The target is a DUF3081 family protein from an unclassified Pseudoalteromonas.

Target sequence: MQNNLDQKMFLNAFNTIIEKGEKEQGFYHLNDVKAWHDYDGYCCYISYNKVEMTLMFHGKYLLDYKNEGLLESFIKKVLQINKGT

Starting binder: NSEREKKVKEKMPEIVKVVLDAAVKFGITNYEILGDTIEAFEKEEITVEDLKDDINMLMIIYGATKKEVEEFDNKVEELLAQ

A model of the two together, with the target as the first chain:
């Protein structure tokens, strides 16, 4: 079972996008990656090129993607954001 | 790791204080998540890593910078290194 992506990697990228990105109507944009959170503080979201990741508490996450190529692109983008910080 | 787990148990009250100080500093009002996470940690149902991950996420949602999140993580680790 594949729950082995390190949530910390994605949370770090989320934090970078919030901190360095341009804010537009509750959304943060950095390097074509969009990030936001719900106001009540239950979820953080990252999207890029039709891939959406939902970060939840207790180490849980959801990934919505149409194919593995898009997911691979998303992960590479996240790694690029973390590397540039 | 049994050694780290023993240290976490020893330092548990101090770690919870660091969490509560952060909650006050950043005005964290998601009392449901905050309370549930602290309780689970105190009952040893989650690790200190799990606790840090949840508190990091709360801090970010409530406006903490990357540096402030790192400072929180470091305070917890400093307690465990004593």
């Amino acid at each position: 079972m594949q729950n082995n992506l390190d949530q910390k990697m994605f949370l770090n990228a989320f934090n970078t996008i919030i901190e360095k990105g341009e804010k537009e109507q509750g959304f943060y944009h950095l390097n074509d990656v969009k990030a936001w959170h719900d106001y009540d503080g239950y979820c953080c979201y990252i999207s890029y090129n039709k891939v959406e990741m939902t970060l939840m508490f207790h180490g849980k996450y959801l990934l919505d993607y149409k194919n593995e190529g898009l997911l691979e692109s998303f992960i590479k983008k996240v790694l690029q954001i973390n590397k540039g910080t | 790791n049994s050694e780290r787990e023993k240290k976490v148990k020893e330092k548990m009250p101090e770690i919870v204080k660091v969490v509560l100080d952060a909650a006050v500093k950043f005005g964290i009002t998601n009392y449901e998540i905050l309370g549930d996470t602290i309780e689970a940690f105190e009952k040893e149902e989650i690790t200190v890593e799990d606790l840090k991950d949840d508190i990091n996420m709360l801090m970010i949602i409530y406006g903490a910078t990357k540096k402030e999140v790192e400072e929180f993580d470091n305070k917890v680790e400093e307690l465990l290194a004593q």

Every structure and binding outcome here comes from prediction, and none has been measured.

The first variant puts valine in place of the binder's Met57, leucine in place of Ile61 and histidine in place of Thr65. Met57 nestles among the target's Leu11, Cys43, Cys44, Leu55, Met56 and Phe57. Ile61 meets His37, Gly41, Cys44 and Phe57, while Thr65 grazes Asn15 and Glu19. Together, the substitutions are predicted to impair binding severely, and no reliable complex emerges. Valine may be too short to fill methionine's place, though any of the three could be responsible.

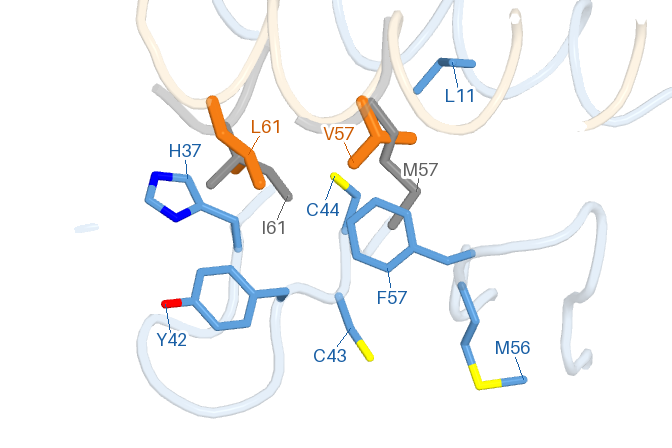
Valine at 57 and leucine at 61 near the target's Leu11, His37, Cys44 and Phe57, with old side chains gray, new ones orange and target residues blue. These views use one predicted model apiece and draw its polar contacts as dashes; the text goes by what most predictions agree on, which may be fewer bonds.

Again from the starting binder, asparagine replaces Asp53, threonine replaces Ile60 and aspartate replaces Glu70. Asp53 forms a salt bridge with the target's Lys8, Ile60 lies against Leu11, Phe14 and Asn15, and Glu70 has no lasting partner. The modelled interface is plausibly more stable, and this becomes the working design, with all three substitutions. Asn53 now rests on Leu11, and Asp70 stays free. Thr60 touches Phe14, Asn15 and Ile18 and hydrogen-bonds to Asn15, so its hydroxyl may suit this partly polar patch. The binder's Ile46 and Asp50 also reach the target's His58.

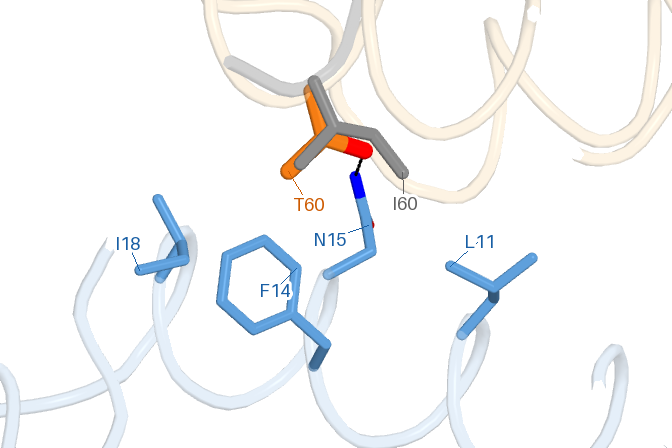
Threonine in place of Ile60, with the target's Leu11, Phe14, Asn15 and Ile18.

Next come glutamine in place of Ile46, leucine in place of both Met57 and Lys66, and isoleucine in place of Val69. Ile46 touches the target's His58, and Met57 fills the hydrophobic patch around Leu11 and Phe57. Lys66 leans on Asn12 and bonds through its backbone to Asn15 and Glu19, while Val69 skims Lys8 and Asn15. The prediction is a probable large impairment, with no dependable binding arrangement. Branched leucine may fit poorly where flexible methionine lay, or be unwelcome among the polar neighbors of position 66.

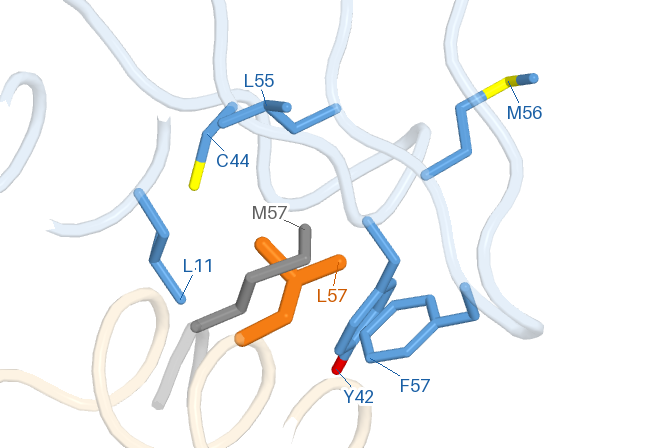
Leucine in place of Met57, with the target's Leu11, Cys44, Leu55, Met56 and Phe57.

Another variant has aspartate in place of Glu32, glutamine in place of Asp50, leucine in place of Thr60 and serine in place of Thr65. Glu32 brushes the target's Tyr42, Asp50 touches His58, Thr60 hydrogen-bonds to Asn15, and Thr65 lies against Glu19. All told, it is predicted to bind much more weakly, and its placement is uncertain. Leucine cannot make threonine's hydrogen bond, but the starting isoleucine docked without it, so that loss is at most a partial explanation.

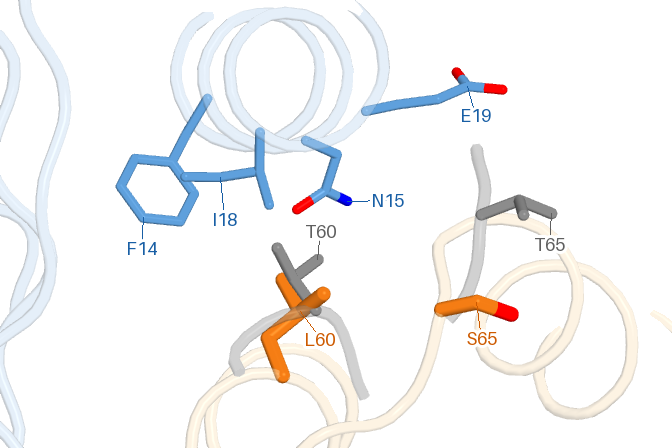
Leucine at 60 and serine at 65, with the target's Phe14, Asn15, Ile18 and Glu19.

Proline then goes in place of Asp50, histidine in place of Met57 and aspartate in place of Thr65. The old residues contact the target's His58, hydrophobic patch and Glu19, respectively. The computed effect on binding is strongly detrimental, leaving no credible complex. Each substitution has a possible cost: proline can disturb the binder's third helix, histidine brings polarity into a greasy site, and aspartate puts a negative charge near Glu19.

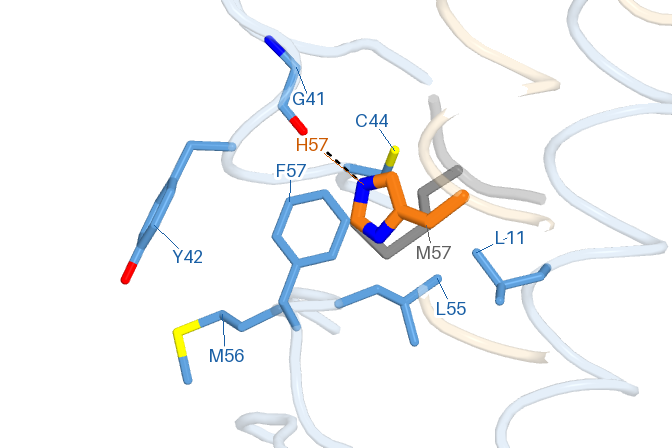
Histidine in place of Met57, with the target's Leu11, Cys44, Leu55, Met56 and Phe57.

Serine in place of Thr37 is paired with tyrosine in place of Met57 and asparagine in place of Ile61. Thr37 only just reaches the target's His58, whereas Met57 and Ile61 flank its Cys44, with Ile61 also against His37. This sequence is expected to bind far more loosely, and it finds no convincing position on the target. A rigid ring may crowd the methionine site while asparagine removes nonpolar contact next door.

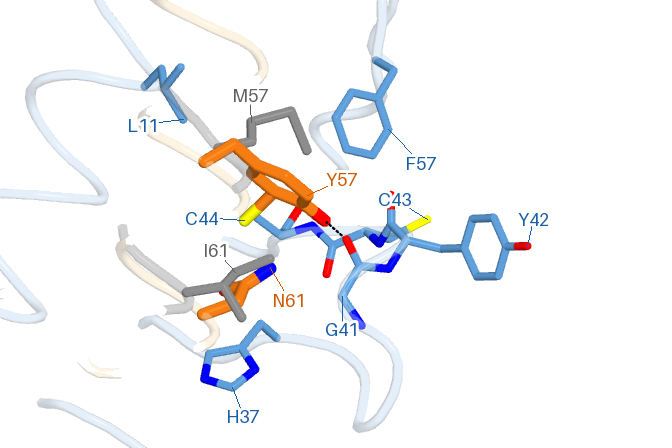
Tyrosine at 57 and asparagine at 61, with the target's Leu11, His37, Cys44 and Phe57.

The following variant carries phenylalanine in place of Glu32, histidine in place of Asp54 and alanine in place of Thr65. Glu32 and Thr65 sit by the target's Tyr42 and Glu19. Asp54 lies against Phe57 and hydrogen-bonds to both the backbone and side chain of His58. Introduced into this binder, the set is predicted to impair binding badly, with no trustworthy docking. A likely contributor is the loss of Asp54, whose compact carboxylate accepts hydrogen bonds in a way histidine would struggle to copy.

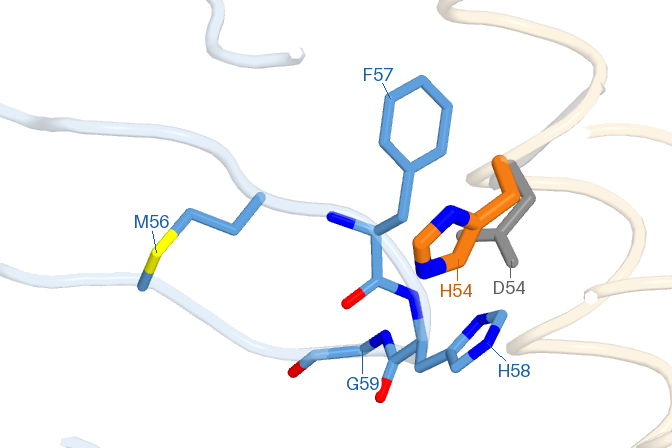
Histidine in place of Asp54, laid onto the earlier design's pose beside the target's Met56, Phe57, His58 and Gly59.

Now asparagine replaces both Thr60 and Lys66, and leucine replaces Ile61. Thr60 touches the target's Phe14, Asn15 and Ile18, Ile61 touches His37 and Cys44, and Lys66 sits by Asn12, Asn15 and Glu19. The modelled interface is plausibly much less stable. Asn60 keeps the hydrogen bond to Asn15 but loses Ile18, Leu61 trades Cys44 for Tyr42, and Asn66 bonds to Asn15 and Thr16. The binder's Asp70 gains a salt bridge to the target's Lys8, while its Ala64 loses a backbone bond to Asn15. These mixed changes suggest a shifted fit without singling out a cause.

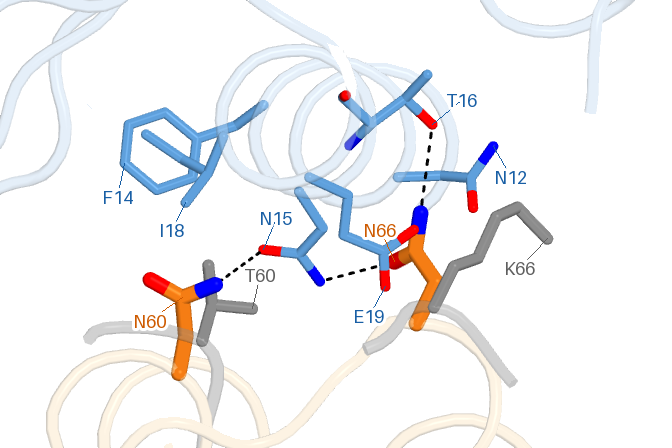
Asparagine at 60 and 66, with the target's Asn12, Phe14, Asn15, Thr16, Ile18 and Glu19.

Valine in place of Ile61 comes with glycine in place of Ala64 and asparagine in place of Asp70. Ile61 contacts the target's His37 and Cys44, Ala64 bonds through its backbone to Asn15, and Asp70 has no regular partner. The predicted result is a probable impairment. Val61 holds only His37, Gly64 loses its contact and Asn70 makes none, although the binder's Lys66 gains a hydrogen bond to the target's Thr85. Valine may fall short of Cys44, and glycine may loosen the loop.

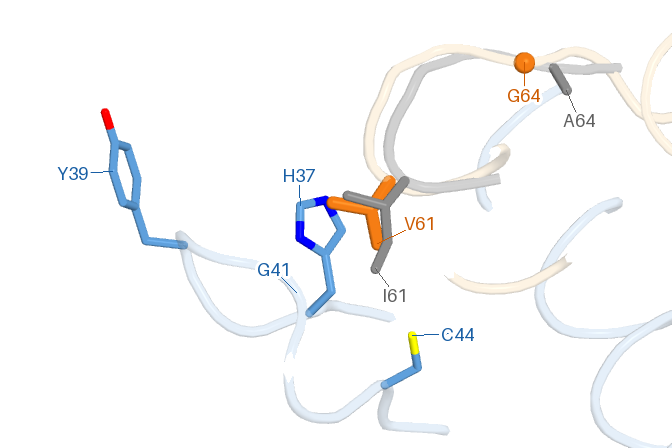
Valine at 61 and glycine at 64, with the target's His37, Tyr39, Gly41 and Cys44.

The next substitutions are serine in place of Ile33, lysine in place of Asn53 and isoleucine in place of Thr65. Ile33 rests against the target's Tyr42 and Phe57, Asn53 against Leu11, and Thr65 against Glu19. Overall, the variant is computed to bind much more weakly, with no well-defined complex. Small, polar serine would cover the aromatic rings poorly, and the new lysine may be repelled by the target's Lys8.

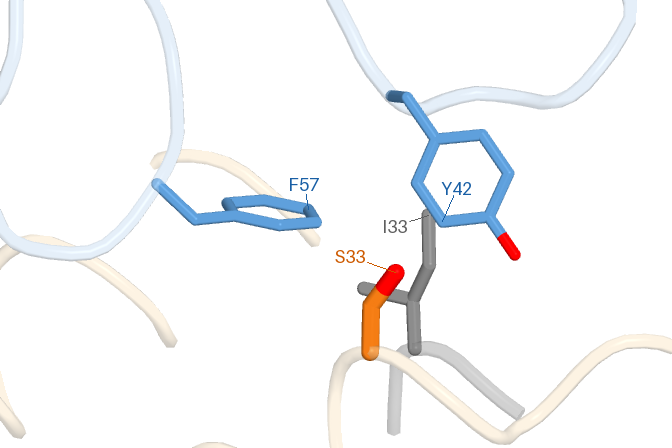
Serine in place of Ile33, with the target's Tyr42 and Phe57.

Lysine then replaces Arg4, isoleucine replaces Thr37 and serine replaces Thr65. Arg4 makes no persistent contact, Thr37 grazes the target's His58, and Thr65 touches Glu19. The predicted effect on binding is roughly neutral, so the working design is unchanged. Lys4 remains free, Ile37 settles against Phe57 and His58, and Ser65 only skims Asn15 and Glu19. A small gain may offset a small loss, or these peripheral contacts may matter little.

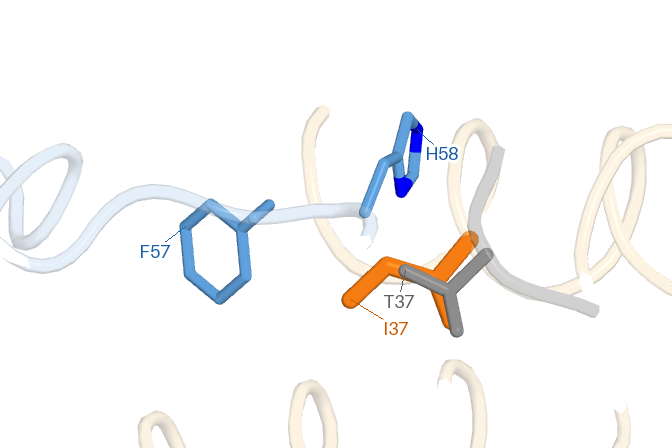
Isoleucine in place of Thr37, with the target's Phe57 and His58.

Another combination puts asparagine in place of Ile33, glutamate in place of Asp54, phenylalanine in place of Met57 and valine in place of Ala64. The first three old residues surround the target's Phe57, with Asp54 also bonded to His58, and Ala64's backbone bonds to Asn15. The sequence is predicted to bind far more loosely, and no reliable placement is found. Glutamate may overshoot the His58 bonds and phenylalanine may crowd the hydrophobic patch, but the effects cannot be separated.

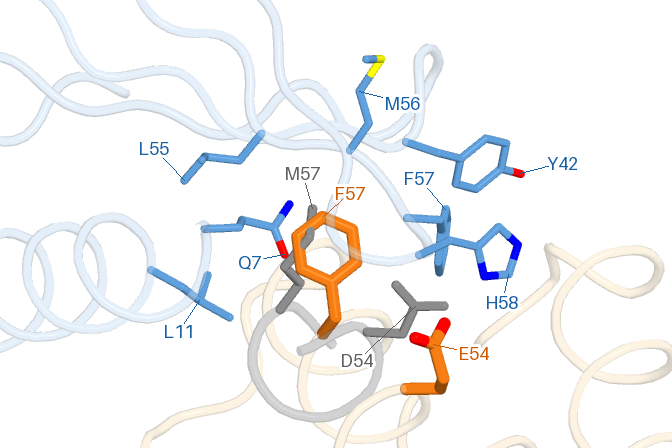
Phenylalanine at 57 and glutamate at 54, with the target's Leu11, Leu55, Met56, Phe57 and His58.

Glutamine in place of Asn30 joins isoleucine in place of Leu58, asparagine in place of Thr65 and glutamate in place of Asp70. Leu58 touches the target's Phe57 and Thr65 its Glu19, while the other two have no consistent partners. In this binder, the substitutions are expected to impair binding greatly. Yet Ile58 and Asn65 keep the same partners, Gln30 gains Tyr42, and Glu70 stays free. The contacts do not explain the drop.

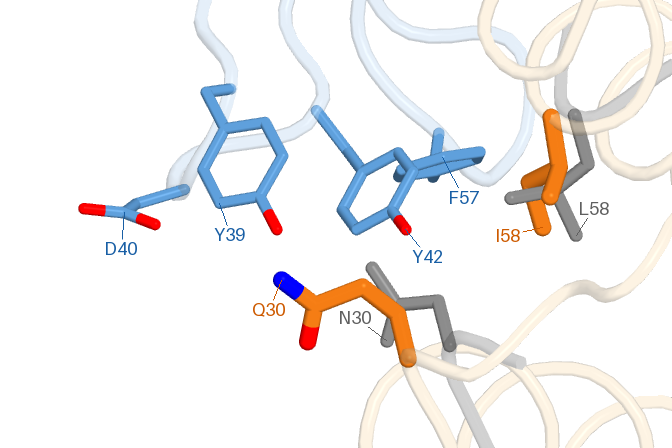
Glutamine at 30 and isoleucine at 58, with the target's Tyr39, Asp40, Tyr42 and Phe57.

A further variant has lysine in place of Asn30, tyrosine in place of Leu58 and tryptophan in place of Asp73. Asn30 has no stable contact, Leu58 lies on the target's Phe57, and Asp73 forms a salt bridge with Lys8. The predicted interface is plausibly far less stable, and its geometry is uncertain. Tryptophan cannot supply that charge pairing, and tyrosine may be too bulky beside Phe57.

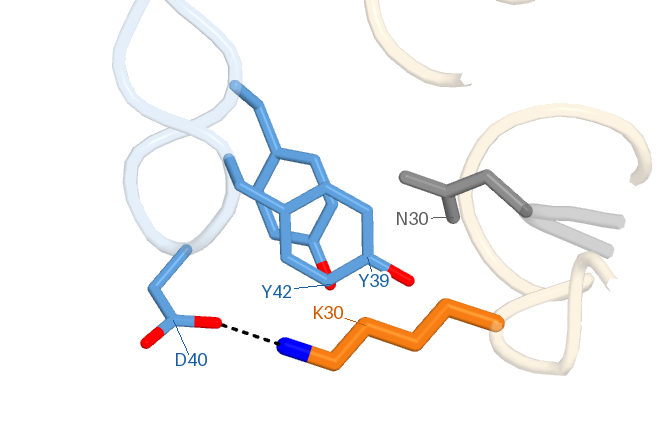
Lysine in place of Asn30, with the target's Tyr39, Asp40 and Tyr42.

Next, glutamate replaces Lys17, methionine replaces Ile55, leucine replaces Ile61 and asparagine replaces Lys66. Lys17 and Ile55 have no steady partners on the target. Ile61 meets its His37 and Cys44, and Lys66 its Asn12, Asn15 and Glu19. The prediction is a probable large improvement, and all four substitutions enter the working design. Leu61 keeps His37 and Cys44 and adds Phe14 and Gly41. Asn66 hydrogen-bonds to Thr16 and the backbone of Asn12, retaining its own backbone bond to Asn15, and the binder's Asp70 pairs with the target's Lys8.

A short amide seems well matched to this polar stretch of helix. However, Leu61 and Asn66 fared poorly earlier alongside Asn60. Keeping Thr60 may be the difference, or Glu17 and Met55 may help indirectly, since neither makes lasting contact with the target.

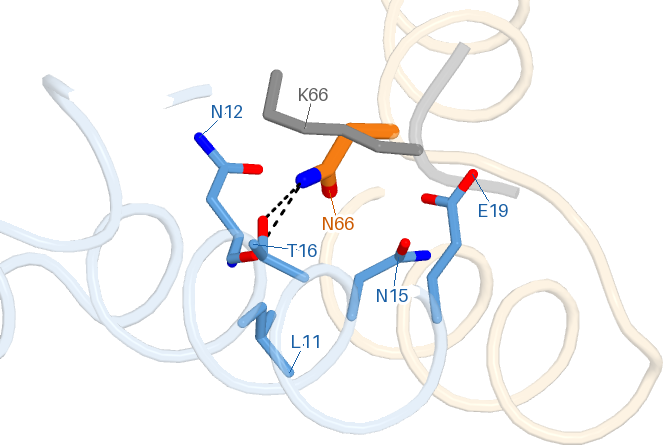
Asparagine in place of Lys66, with the target's Leu11, Asn12, Asn15, Thr16 and Glu19.

On that design, arginine goes in place of Ile46, glutamate in place of Asp50, methionine in place of Leu61 and glycine in place of Asp70. Ile46 and Asp50 touch the target's His58, Leu61 sits among Phe14, His37, Gly41 and Cys44, and Asp70 pairs with Lys8. On balance, the variant is predicted to bind much more weakly. Arg46 keeps His58, but Glu50 and Gly70 lose their partners. Met61 gives up Phe14 while spreading to Tyr42, Cys43 and Phe57. That wider reach apparently fails to offset the lost contacts, and glycine may also weaken the binder's fourth helix.

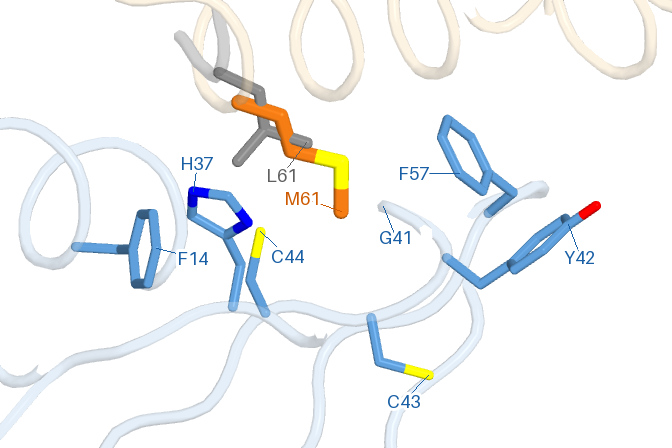
Methionine in place of Leu61, with the target's Phe14, His37, Tyr42, Cys44 and Phe57.

Tryptophan in place of Asn56 is combined with isoleucine in place of Leu58, serine in place of Ala64 and tyrosine in place of Asn66. Asn56 hydrogen-bonds to the target's Lys8, Leu58 touches Phe57, Ala64 bonds to Asn15, and Asn66 engages Asn12, Asn15 and Thr16. The expected effect on binding is severely detrimental, with no believable complex. Large rings probably cannot reproduce the close hydrogen bonding of the two asparagines, and isoleucine at 58 also appeared in an earlier setback.

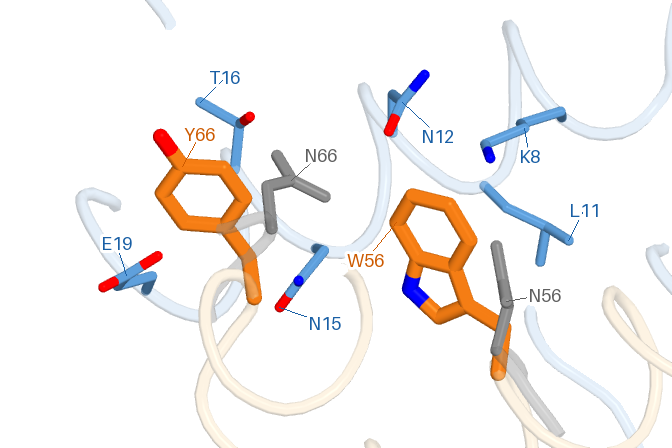
Tyrosine at 66 and tryptophan at 56, with the target's Lys8, Asn12, Asn15 and Thr16.

The best design overall carries Glu17, Asn53, Met55, Thr60, Leu61, Asn66 and Asp70. It is predicted to bind far better than the starting binder, through a confidently modelled interface.

Final binder: NSEREKKVKEKMPEIVEVVLDAAVKFGITNYEILGDTIEAFEKEEITVEDLKNDMNMLMTLYGATNKEVDEFDNKVEELLAQ

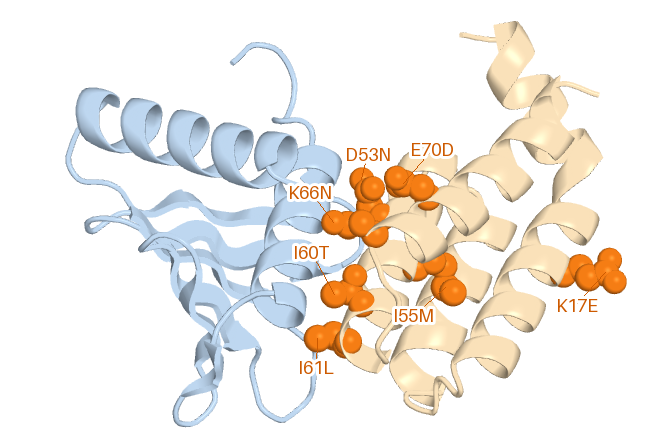
The whole final complex, with the target pale blue, the binder pale orange and side chains that differ from the start as orange spheres.

The predictions favor a hydrophobic center ringed by short polar side chains, though every variant combined substitutions and no single preference is proven. The center is the binder's Met57, set among the target's Leu11, Cys44, Leu55, Met56 and Phe57. Every variant that replaced it, whether with a branched or a ring-shaped side chain, lost a reliable complex. Around it, medium-sized nonpolar residues are favored: Ile33 against the target's Tyr42 and Phe57, Leu58 against Phe57, and Leu61 between Phe14, His37 and Cys44.

At the rim, the models favor the binder's Asp54 for bonding to the target's His58, Thr60 and the Ala64 backbone for Asn15, and Asn66 for Asn12 and Thr16. The target's Lys8 is met by the binder's Asn56 and the negative charges of Asp70 and Asp73. The predictions argue against polar residues at 33, longer or bulkier ones at 54, and large aromatics at 56, 58, 66 or 73. They also give no reason to chase extra contacts at the expense of these pairings.